A protein surface that mixes acids and bases at close quarters poses a hard chemical problem: a charged side chain that suits one neighbor may be repelled by the next, and any polar group that is buried must make up for the water it loses. The target here, a nuclear transport factor 2 family protein from an unclassified Hydrogenophaga, presented such a surface, with small nonpolar patches among the charges of its helices, strands and loops.

The target sequence was: MKETAFMHPTSSLPAVDGAAIEAADDARMRALVEADLAALERAHADELVYVHGNAFVDSKKTYLQGVRAGRARLLGIRREDTRVRLFGDVALLDGVSHARFEIKGQAREARSRVMSTWVLRDGRWQMAHYHATSLPAPGT

The starting binder was an antibody Fv with these heavy and light variable domains: VH: QVQLQQSGPGLVKPSQTLSLTCAISGDSVGISGRTWNWIRQSPSRGLEWLGRIFYANDWHNDYALSVKSRITINPDTSKNQFSLQLNSVTPEDTAVYYCARRPRGEGNILGIWGQGTLVTVSS VL: DIQMTQSPSSLSASVGDRVTITCRASQTIKEFLAWYQQKPGKAPKLLIYAADDLQSGVPSRFSGSGSGTDFTLTISSLQPEDFATYYCQQYYDGATFGQGTKVEIK

Computed backbone of the complex, before any changes:
């Protein structure tokens, strides 16, 4: 489905607001690598539903508890094939996530098709939903 | 076992640039999961966080709003150091300057500090 | 900027006394508050993080409490080595410190 087919006739080009969503997600990804729990608290809505690529579901609380515990140490994460769709105070961010992480001293990589939903509150974009579908192993 | 050792001049003239260096042993400036911070302390303003640098896929900086127009923090991976440059100093920038490490996770917020360097801004 | 206000600015107490220091944030910082101890000529030392979690190696006479905007550091039985200045710091958004509380031993 093409992005232009979903643009509302009255919507402006999303250059500034679309950039704001990408910047918010970039900051969230840096906070994950740093395990910066205060930054992650600000970046995620209290209503967060986080669906992992293996279909496991976290709330904001259980997601941040997992980051605190360090069960999978994120070494780096990047997003590619990015698309932002704006609906007033709600935004959808699509992309392919490529994560490098460490579990029990062993390096791992994962790719996922991701859609995330963002809400604007008090001048801050917060992620309210993250939905990942696992993609084939890297290196093809 | 991580230690931070500061160096740099203790006297700087007004309008010039304050430059300090923090050498790291027992850790690496370029490894993700830590942030490398500068803080200063003066009798009039107390403790002030100035900014940080860290590596997460790329180098990133965050600077306190009060100094954002004048501050630069750079890494030096070959020497395992990070630096502070504060431009256009005035006597109000006179303070003890500290470098500090924030490790990954919540429990060690600014838990490792350098020894401190008094920098006096005076003619 | 989130402002942090400490009370009192200074206090005097005897060895064995219970000492309470308060810190107020200008807006909610949830639990993202740390307490530091600083002795003359030394860098600050982290005592407590996340409002009430004691840093490893810190004596159990130190405790923290609070959430949101109002926080307390308590020293249950003051010792001679506790003569120092104490600072709170929010780390919810950026980093800001309180102005400090000087604890003097009578």
């Amino acid at each position: 489905m093409k992005e232009t087919a979903f643009m509302h006739p009255t919507s402006s080009l999303p250059a500034v607001d679309g950039a704001a969503i990408e910047a918010a997600d970039d900051a969230r990804m840096r906070a994950l690598v740093e395990a910066d729990l205060a930054a992650l608290e600000r970046a995620h809505a209290d209503e967060l539903v986080y669906v992992h690529g293996n279909a496991f579901v976290d709330s904001k609380k259980t997601y941040l508890q997992g980051v605190r515990a360090g069960r999978a140490r994120l070494l780096g994460i990047r997003r590619e094939d990015t698309r932002v769709r704006l609906f007033g105070d709600v935004a959808l961010l699509d992309g392919v996530s490529h994560a490098r992480f460490e579990i029990k001293g062993q390096a791992r990589e994962a790719r996922s098709r991701v859609m995330s939903t963002w809400v604007l509150r008090d001048g801050r974009w917060q992620m309210a939903h993250y939905h990942a579908t696992s993609l084939p192993a890297p290196g093809t | 076992q991580v230690q931070l050792q500061q160096s740099g001049p203790g006297l700087v003239k007004p309008s010039q640039t304050l430059s300090l260096t923090c050498a790291i042993s027992g850790d690496s400036v370029g490894i993700s999961g830590r942030t490398w911070n500068w803080i200063r302390q003066s009798p009039s303003r107390g403790l002030e966080w100035l900014g940080r640098i860290f590596y997460a896929n790329d180098w990133h900086n965050d600077y306190a709003l009060s100094v954002k127009s004048r501050i630069t923090i750079n890494p030096d991976t070959s020497k395992n150091q990070f630096s502070l440059q504060l431009n256009s100093v005035t006597p109000e920038d006179t303070a003890v300057y500290y470098c500090a490490r924030r490790p990954r996770g919540e429990g060690n917020i600014l838990g490792i500090w350098g020894q401190g360097t008094l920098v006096t801004v005076s003619s | 900027d989130i402002q942090m206000t400490q009370s009192p600015s200074s206090l005097s107490a005897s060895v064995g006394d219970r000492v309470t220091i308060t810190c107020r944030a200008s807006q909610t910082i949830k639990e993202f508050l740390a307490w530091y101890q600083q002795k003359p000529g030394k860098a600050p030392k982290l005592l407590i993080y996340a409002a009430d979690d004691l840093q490893s190696g810190v004596p159990s006479r130190f405790s923290g409490s609070g959430s949101g905007t109002d926080f307390t550091l308590t020293i249950s039985s003051l010792q001679p080595e506790d003569f120092a200045t104490y600072y709170c710091q929010q780390y919810y958004d950026g980093a800001t410190f309180g102005q400090g509380t000087k604890v003097e031993i009578k």

Residues are numbered sequentially along each chain, not by an antibody convention. All structures and changes in binding described here were predicted by computation, and none was observed in an experiment. Each mutant was built on the running best, initially the starting Fv, and compared with it.

The first mutant combined heavy G105D + light K30F. Heavy Gly105, in CDR-H3, only grazed target Glu34 and Ala35. Light Lys30, in CDR-L1, formed salt bridges with target Glu41 and Asp46, although it also lay near the target's Lys60. Computed binding went down sharply, and the antibody could no longer be placed on the target with confidence. Removing a cation from between acids and adding an acid near Glu34 were both plausible costs, but their effects could not be separated.

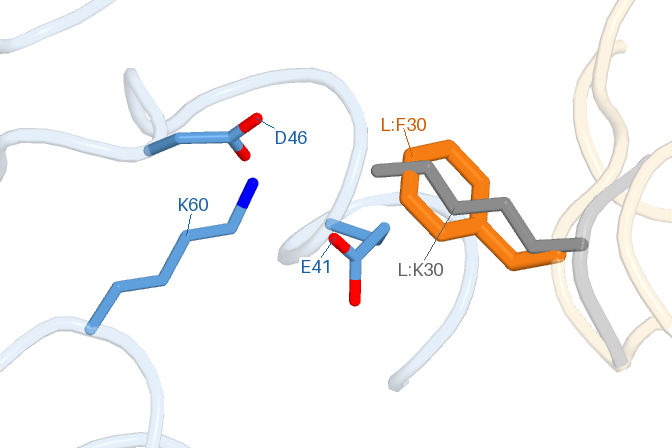
Light K30F is shown with target Glu41, Asp46 and Lys60, with the old side chain in gray, the new one in orange and target residues in blue. Throughout, dashed lines are the polar contacts of just the one model drawn; the text goes by what most predictions agree on, which may be fewer bonds.

Heavy R102A shortened a CDR-H3 arginine that made only marginal contact with target Glu34 and Asp36. This mutant was far inferior by the score and gave no dependable binding geometry. Such faint contacts did not explain so large a loss. The arginine may have offset the nearby negative charge or supported the shape of its loop, roles that are easy to miss when only direct contacts are inspected.

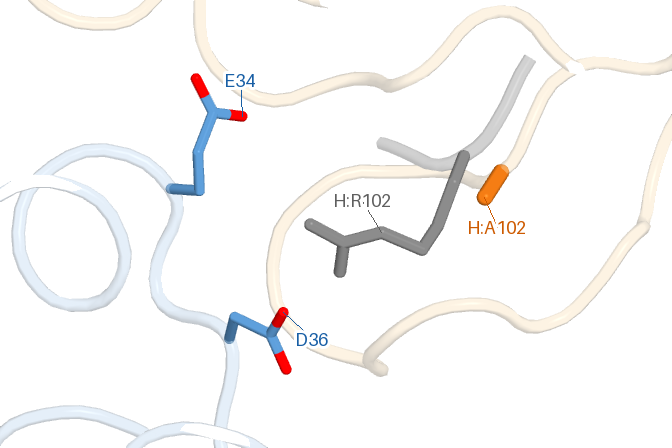
Heavy R102A is shown beside target Glu34 and Asp36.

Heavy R52K + N57D altered CDR-H2. Arg52 had a salt bridge to target Asp36, while Asn57 rested against target Gly76 and hydrogen-bonded to the backbone of Ile77. The modelled interface improved, and both substitutions were carried forward in the running best. Lys52 paired with target Glu34 as well as Asp36, and Asp57 kept the asparagine's contacts while adding a salt bridge to target Arg100. Heavy Arg102 also settled against target Glu34, gaining a salt bridge and a hydrogen bond to its backbone. Better charge pairing with little change in bulk probably explained the gain, though neither substitution could be credited alone.

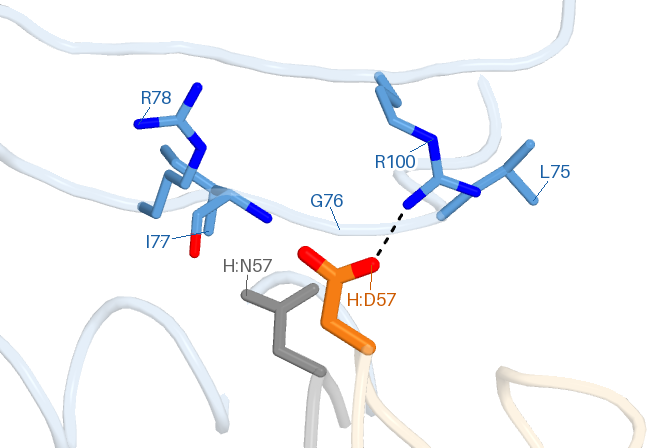
Heavy N57D is shown with the target stretch from Leu75 to Arg78 and with Arg100.

In heavy S32E + A56R, small residues gave way to long, charged ones. Ser32 of CDR-H1 had used its backbone to hydrogen-bond with target Arg73, and Ala56 of CDR-H2 had sat against target Val33. The mutant underperformed badly in silico, leaving no reliable model of the complex. One possible reason was that arginine could not fit the nonpolar spot occupied by alanine's methyl group, but the glutamate might equally have disturbed CDR-H1.

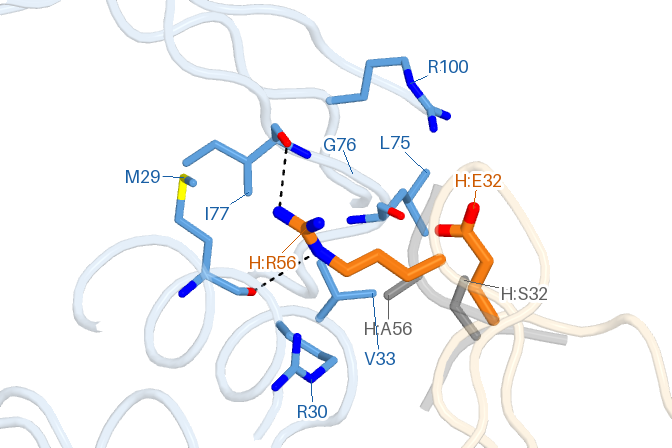
Heavy S32E + A56R is shown with target residues including Arg30, Val33, Ile77 and Arg100.

Next came heavy D57E + light D93N. Heavy Asp57 contacted target Gly76, Ile77 and Arg100, and light Asp93, in CDR-L3, formed salt bridges with target Arg42 and Arg124. Computed binding was essentially unchanged, so the running best stayed. Glu57 reproduced the aspartate's contacts, while Asn93 still leaned on Arg42 but lost the salt bridges. Unless opposing effects cancelled, either acid could serve at heavy 57, and the charge at light 93 contributed little.

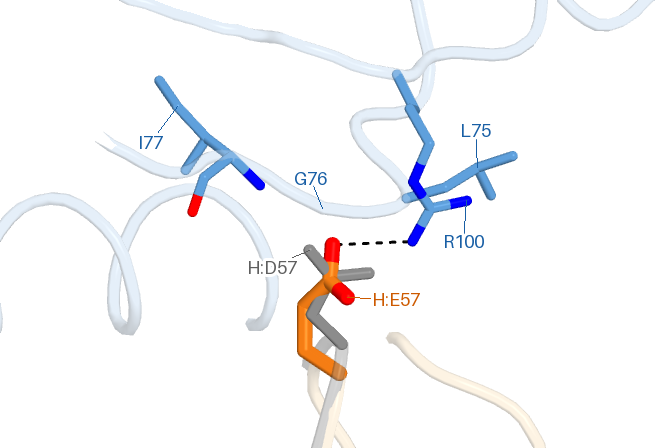
Heavy D57E is shown with target Leu75, Gly76, Ile77 and Arg100.

Heavy G33R + E106V replaced a CDR-H1 glycine that brushed target Val33 and Glu34, and a CDR-H3 glutamate that paired with target Arg68. By the score, the mutant was about level with the running best, and it was not kept. Arg33 lay against target Arg73 despite their like charges, while heavy Arg34 was no longer close to that residue. Val106 gave up the salt bridge and scarcely reached target Ala35. New packing may have balanced the lost ion pair, or neither may have mattered much.

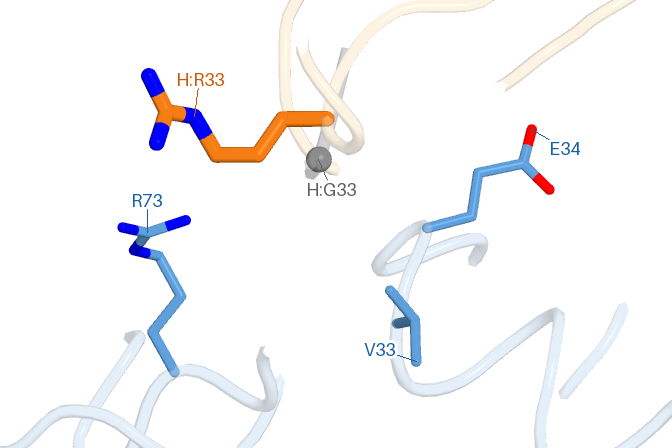
Heavy G33R is shown with target Val33, Glu34 and Arg73.

Heavy S32T + light F32Q changed the first CDR of each chain. Heavy Ser32 had its backbone hydrogen bond to target Arg73, and the ring of light Phe32 covered target Leu37, Ala38 and Glu41. The modelled interface deteriorated severely, and no convincing bound arrangement emerged. A flexible, polar glutamine would be a poor substitute for an aromatic ring on this partly nonpolar helix face. However, the branched threonine could also have strained its loop, and the earlier mutant that replaced Ser32 had fared poorly too.

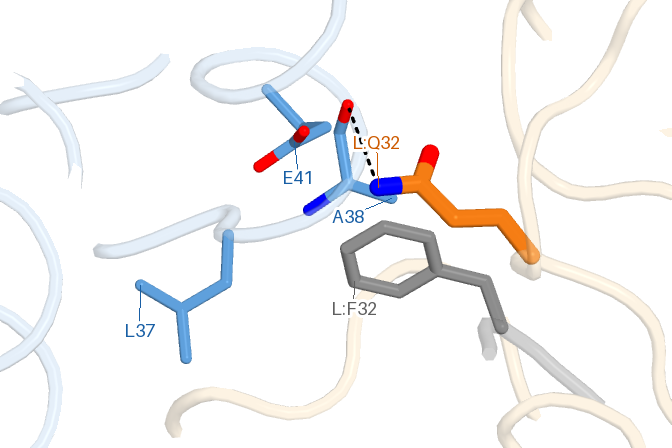
Light F32Q is shown against target Leu37, Ala38 and Glu41.

Heavy G33W + A56Q enlarged Gly33, which lightly touched target Val33 and Glu34, and Ala56, which nestled against the same valine. Computed binding fell steeply, with no trustworthy placement of the antibody. Crowding was a likely cause. Heavy 33 had accepted arginine in another mutant, which cast some suspicion on position 56, but a rigid tryptophan might clash where an arginine could bend away.

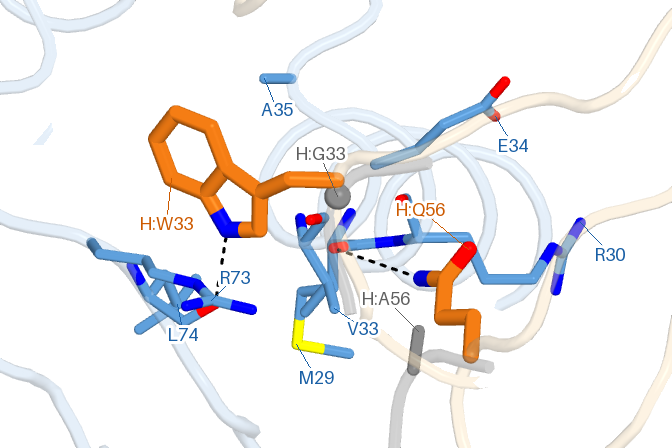
Heavy G33W + A56Q is shown with target residues including Arg30, Val33, Glu34 and Arg73.

Heavy R102G + light D93T removed the arginine that now engaged both the side chain and backbone of target Glu34, along with the aspartate paired with target Arg42 and Arg124. The result was greatly inferior by the score, and its contacts were too uncertain to read. Loss of Arg102 was the likelier cause, since alanine there had been damaging by itself, whereas a mutant lacking the charge at light 93 had held level.

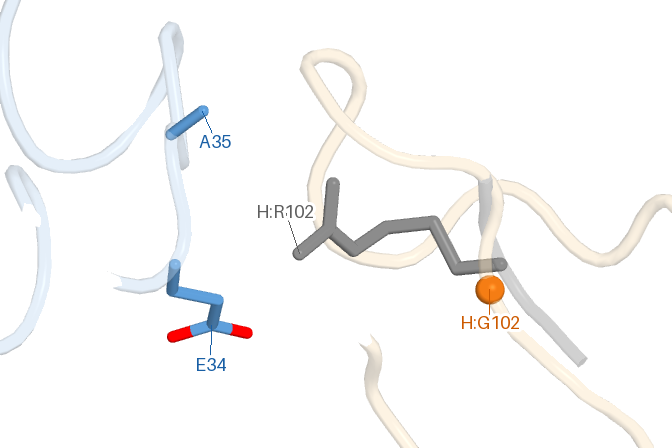
Heavy R102G is shown with target Glu34 and Ala35.

Heavy G105R put a long side chain on the CDR-H3 glycine, whose backbone in the running best hydrogen-bonded to that of target Ala35. Computed binding went up by a large margin, and the substitution joined R52K + N57D in the running best. Arg105 stretched along target Ala35, Arg68 and Gly70 and hydrogen-bonded to the backbone of Val67. Heavy Arg102 gained a hydrogen bond to the backbone of target Ala35, and heavy Glu106 made a backbone-to-backbone bond with target Leu37. Heavy Arg104 no longer lay near target Arg73, although Arg105 now did.

Salt bridges were lost from heavy Arg102 to target Glu34 and from light Asp53 to target Arg68, so the added packing and backbone bonds apparently outweighed them. Arginine offers a long surface for packing and donors for carbonyl oxygens, which can make it useful even among other positive charges.

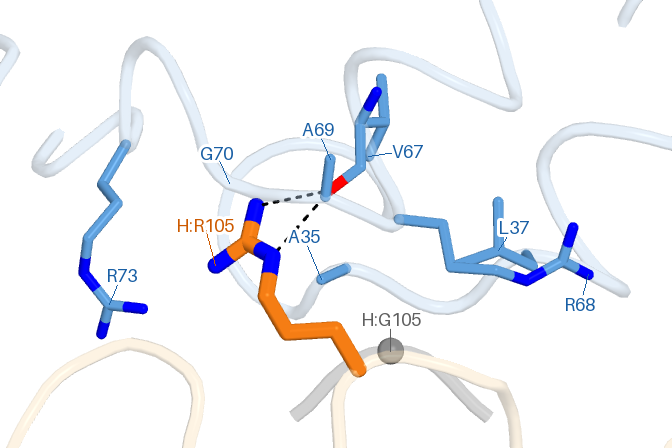
Heavy G105R is shown with target Ala35, Leu37, Val67 through Gly70, and Arg73.

Light D93E lengthened an aspartate that, in the model of the new running best, touched target Arg42 without forming a salt bridge. The mutant performed about equally in silico and was not adopted. Glu93 did reach far enough to pair with target Arg42 and Arg124. The attraction was perhaps offset by the cost of shedding water and restraining flexible side chains, consistent with the earlier tolerance of asparagine here.

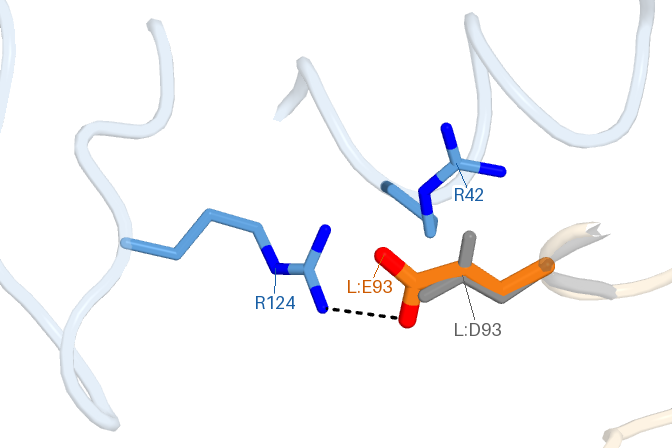
Light D93E is shown with target Arg42 and Arg124.

Heavy R34K exchanged one cation for another at a CDR-H1 position with no persistent target contact. The modelled interface deteriorated greatly. Lys34 made no lasting contact either, but CDR-H3 lost its hydrogen bonds from Arg102, Arg105 and Glu106 to the target backbone at Ala35, Val67 and Leu37, respectively. This suggested that Arg34 helped hold the neighboring loop in position, in a way that lysine's charge alone could not.

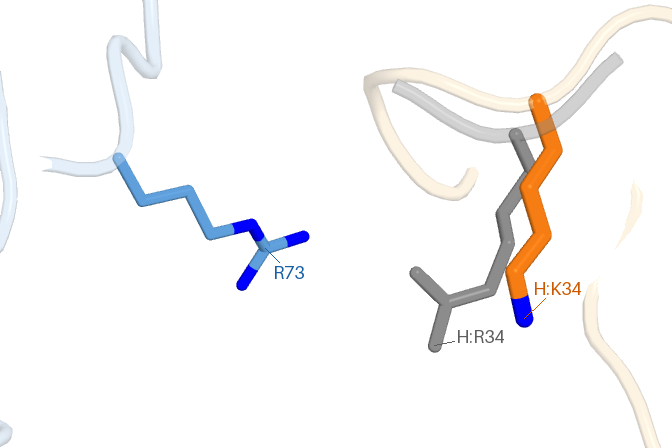
Heavy R34K is shown with target Arg73.

Heavy R102G + R105T replaced the arginine bonded to the backbone of target Glu34 and Ala35, and the one that reached Val67 and lay along Ala35, Arg68 and Gly70. In silico the mutant underperformed by a wide margin, and no bound orientation could be assigned with confidence. It had probably lost much of the CDR-H3 grip on the target backbone. That agreed with the other removals of Arg102, but left the threonine's share unknown.

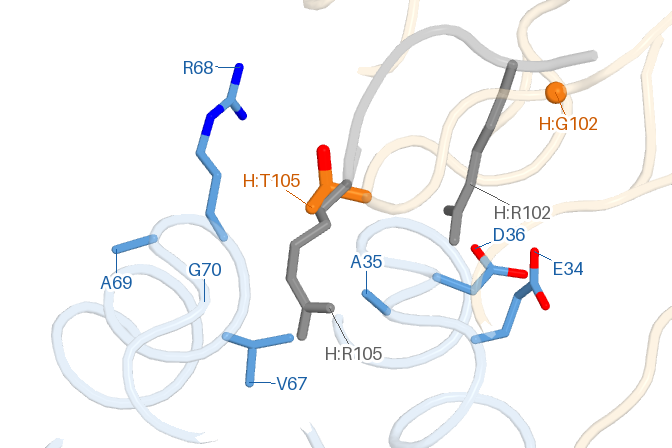
Heavy R102G + R105T is shown with target Glu34 through Asp36 and Val67 through Gly70.

Heavy R105S changed only the arginine that spanned target Ala35, Arg68 and Gly70 and bonded to Val67. Computed binding dropped a long way. Serine barely reached Ala35 and Arg68, and the bonds from heavy Arg102 to target Ala35 and heavy Glu106 to target Leu37 disappeared. The salt bridges of heavy Arg102 and light Asp53 returned without making up the difference. Together with the glycine and aspartate versions, this suggested that the position needed arginine's reach and hydrogen-bond donors, which a short polar group could not match.

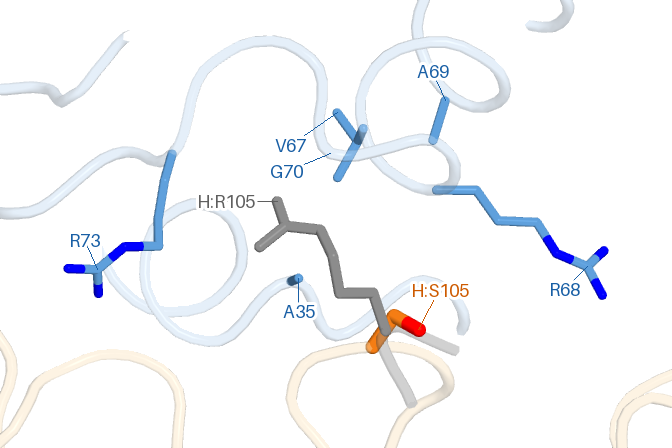
Heavy R105S is shown with target Ala35, Val67 through Gly70, and Arg73.

Heavy K52R + D57N restored the original CDR-H2 while retaining Arg105. Lys52 had been paired with target Glu34 and Asp36, and Asp57 with target Arg100 and the backbone of Ile77. The mutant proved far inferior by the score. Arg52 kept only Asp36, and Asn57 only Ile77. Heavy Arg102 regained its salt bridge to target Glu34, but heavy Thr35 lost contact with that residue, and the CDR-H3 bonds to target Ala35 and Leu37 were gone. The CDR-H2 pair therefore seemed to help seat the neighboring loops as well as to match charges.

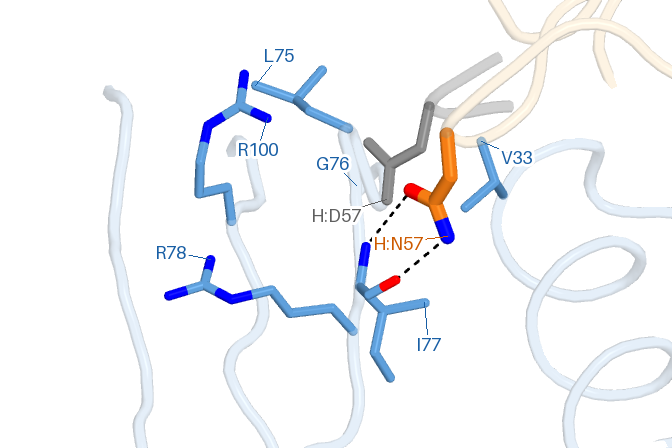
Heavy D57N is shown with target Val33, Leu75 through Arg78, and Arg100.

The best design overall carried heavy R52K + N57D + G105R with an unchanged light chain. Its predicted binding was far better than that of the starting Fv, and its interface was modelled with confidence.

Its sequence was: VH: QVQLQQSGPGLVKPSQTLSLTCAISGDSVGISGRTWNWIRQSPSRGLEWLGKIFYADDWHNDYALSVKSRITINPDTSKNQFSLQLNSVTPEDTAVYYCARRPRREGNILGIWGQGTLVTVSS VL: DIQMTQSPSSLSASVGDRVTITCRASQTIKEFLAWYQQKPGKAPKLLIYAADDLQSGVPSRFSGSGSGTDFTLTISSLQPEDFATYYCQQYYDGATFGQGTKVEIK

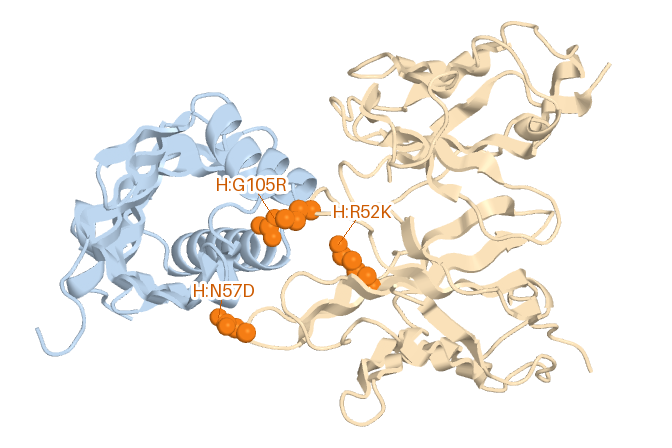
The whole final complex is shown with the target in pale blue, the binder in pale orange and the side chains that differ from the start as orange spheres.

Against this target, the predictions favored a CDR-H3 that hydrogen-bonded to the target backbone, with arginine at heavy 102 for Glu34 and Ala35 and arginine at heavy 105 for Val67, apparently supported by heavy Arg34. In CDR-H2 they favored lysine at heavy 52, facing target Glu34 and Asp36, together with an acid at heavy 57, facing target Arg100. On the weaker evidence of paired substitutions, they also favored keeping serine at heavy 32, a small residue at heavy 56 against target Val33, a cation at light 30 by target Glu41 and Asp46, and an aromatic ring at light 32 over target Leu37 and Ala38.

The changes to avoid were shortening heavy Arg102 or Arg105, exchanging heavy Arg34 even for lysine, undoing the CDR-H2 pair and, probably, adding bulk at heavy 56. Salt bridges from light 93 made little predicted difference, so an extra ion pair there deserved less weight than the packing and backbone hydrogen bonds of CDR-H3.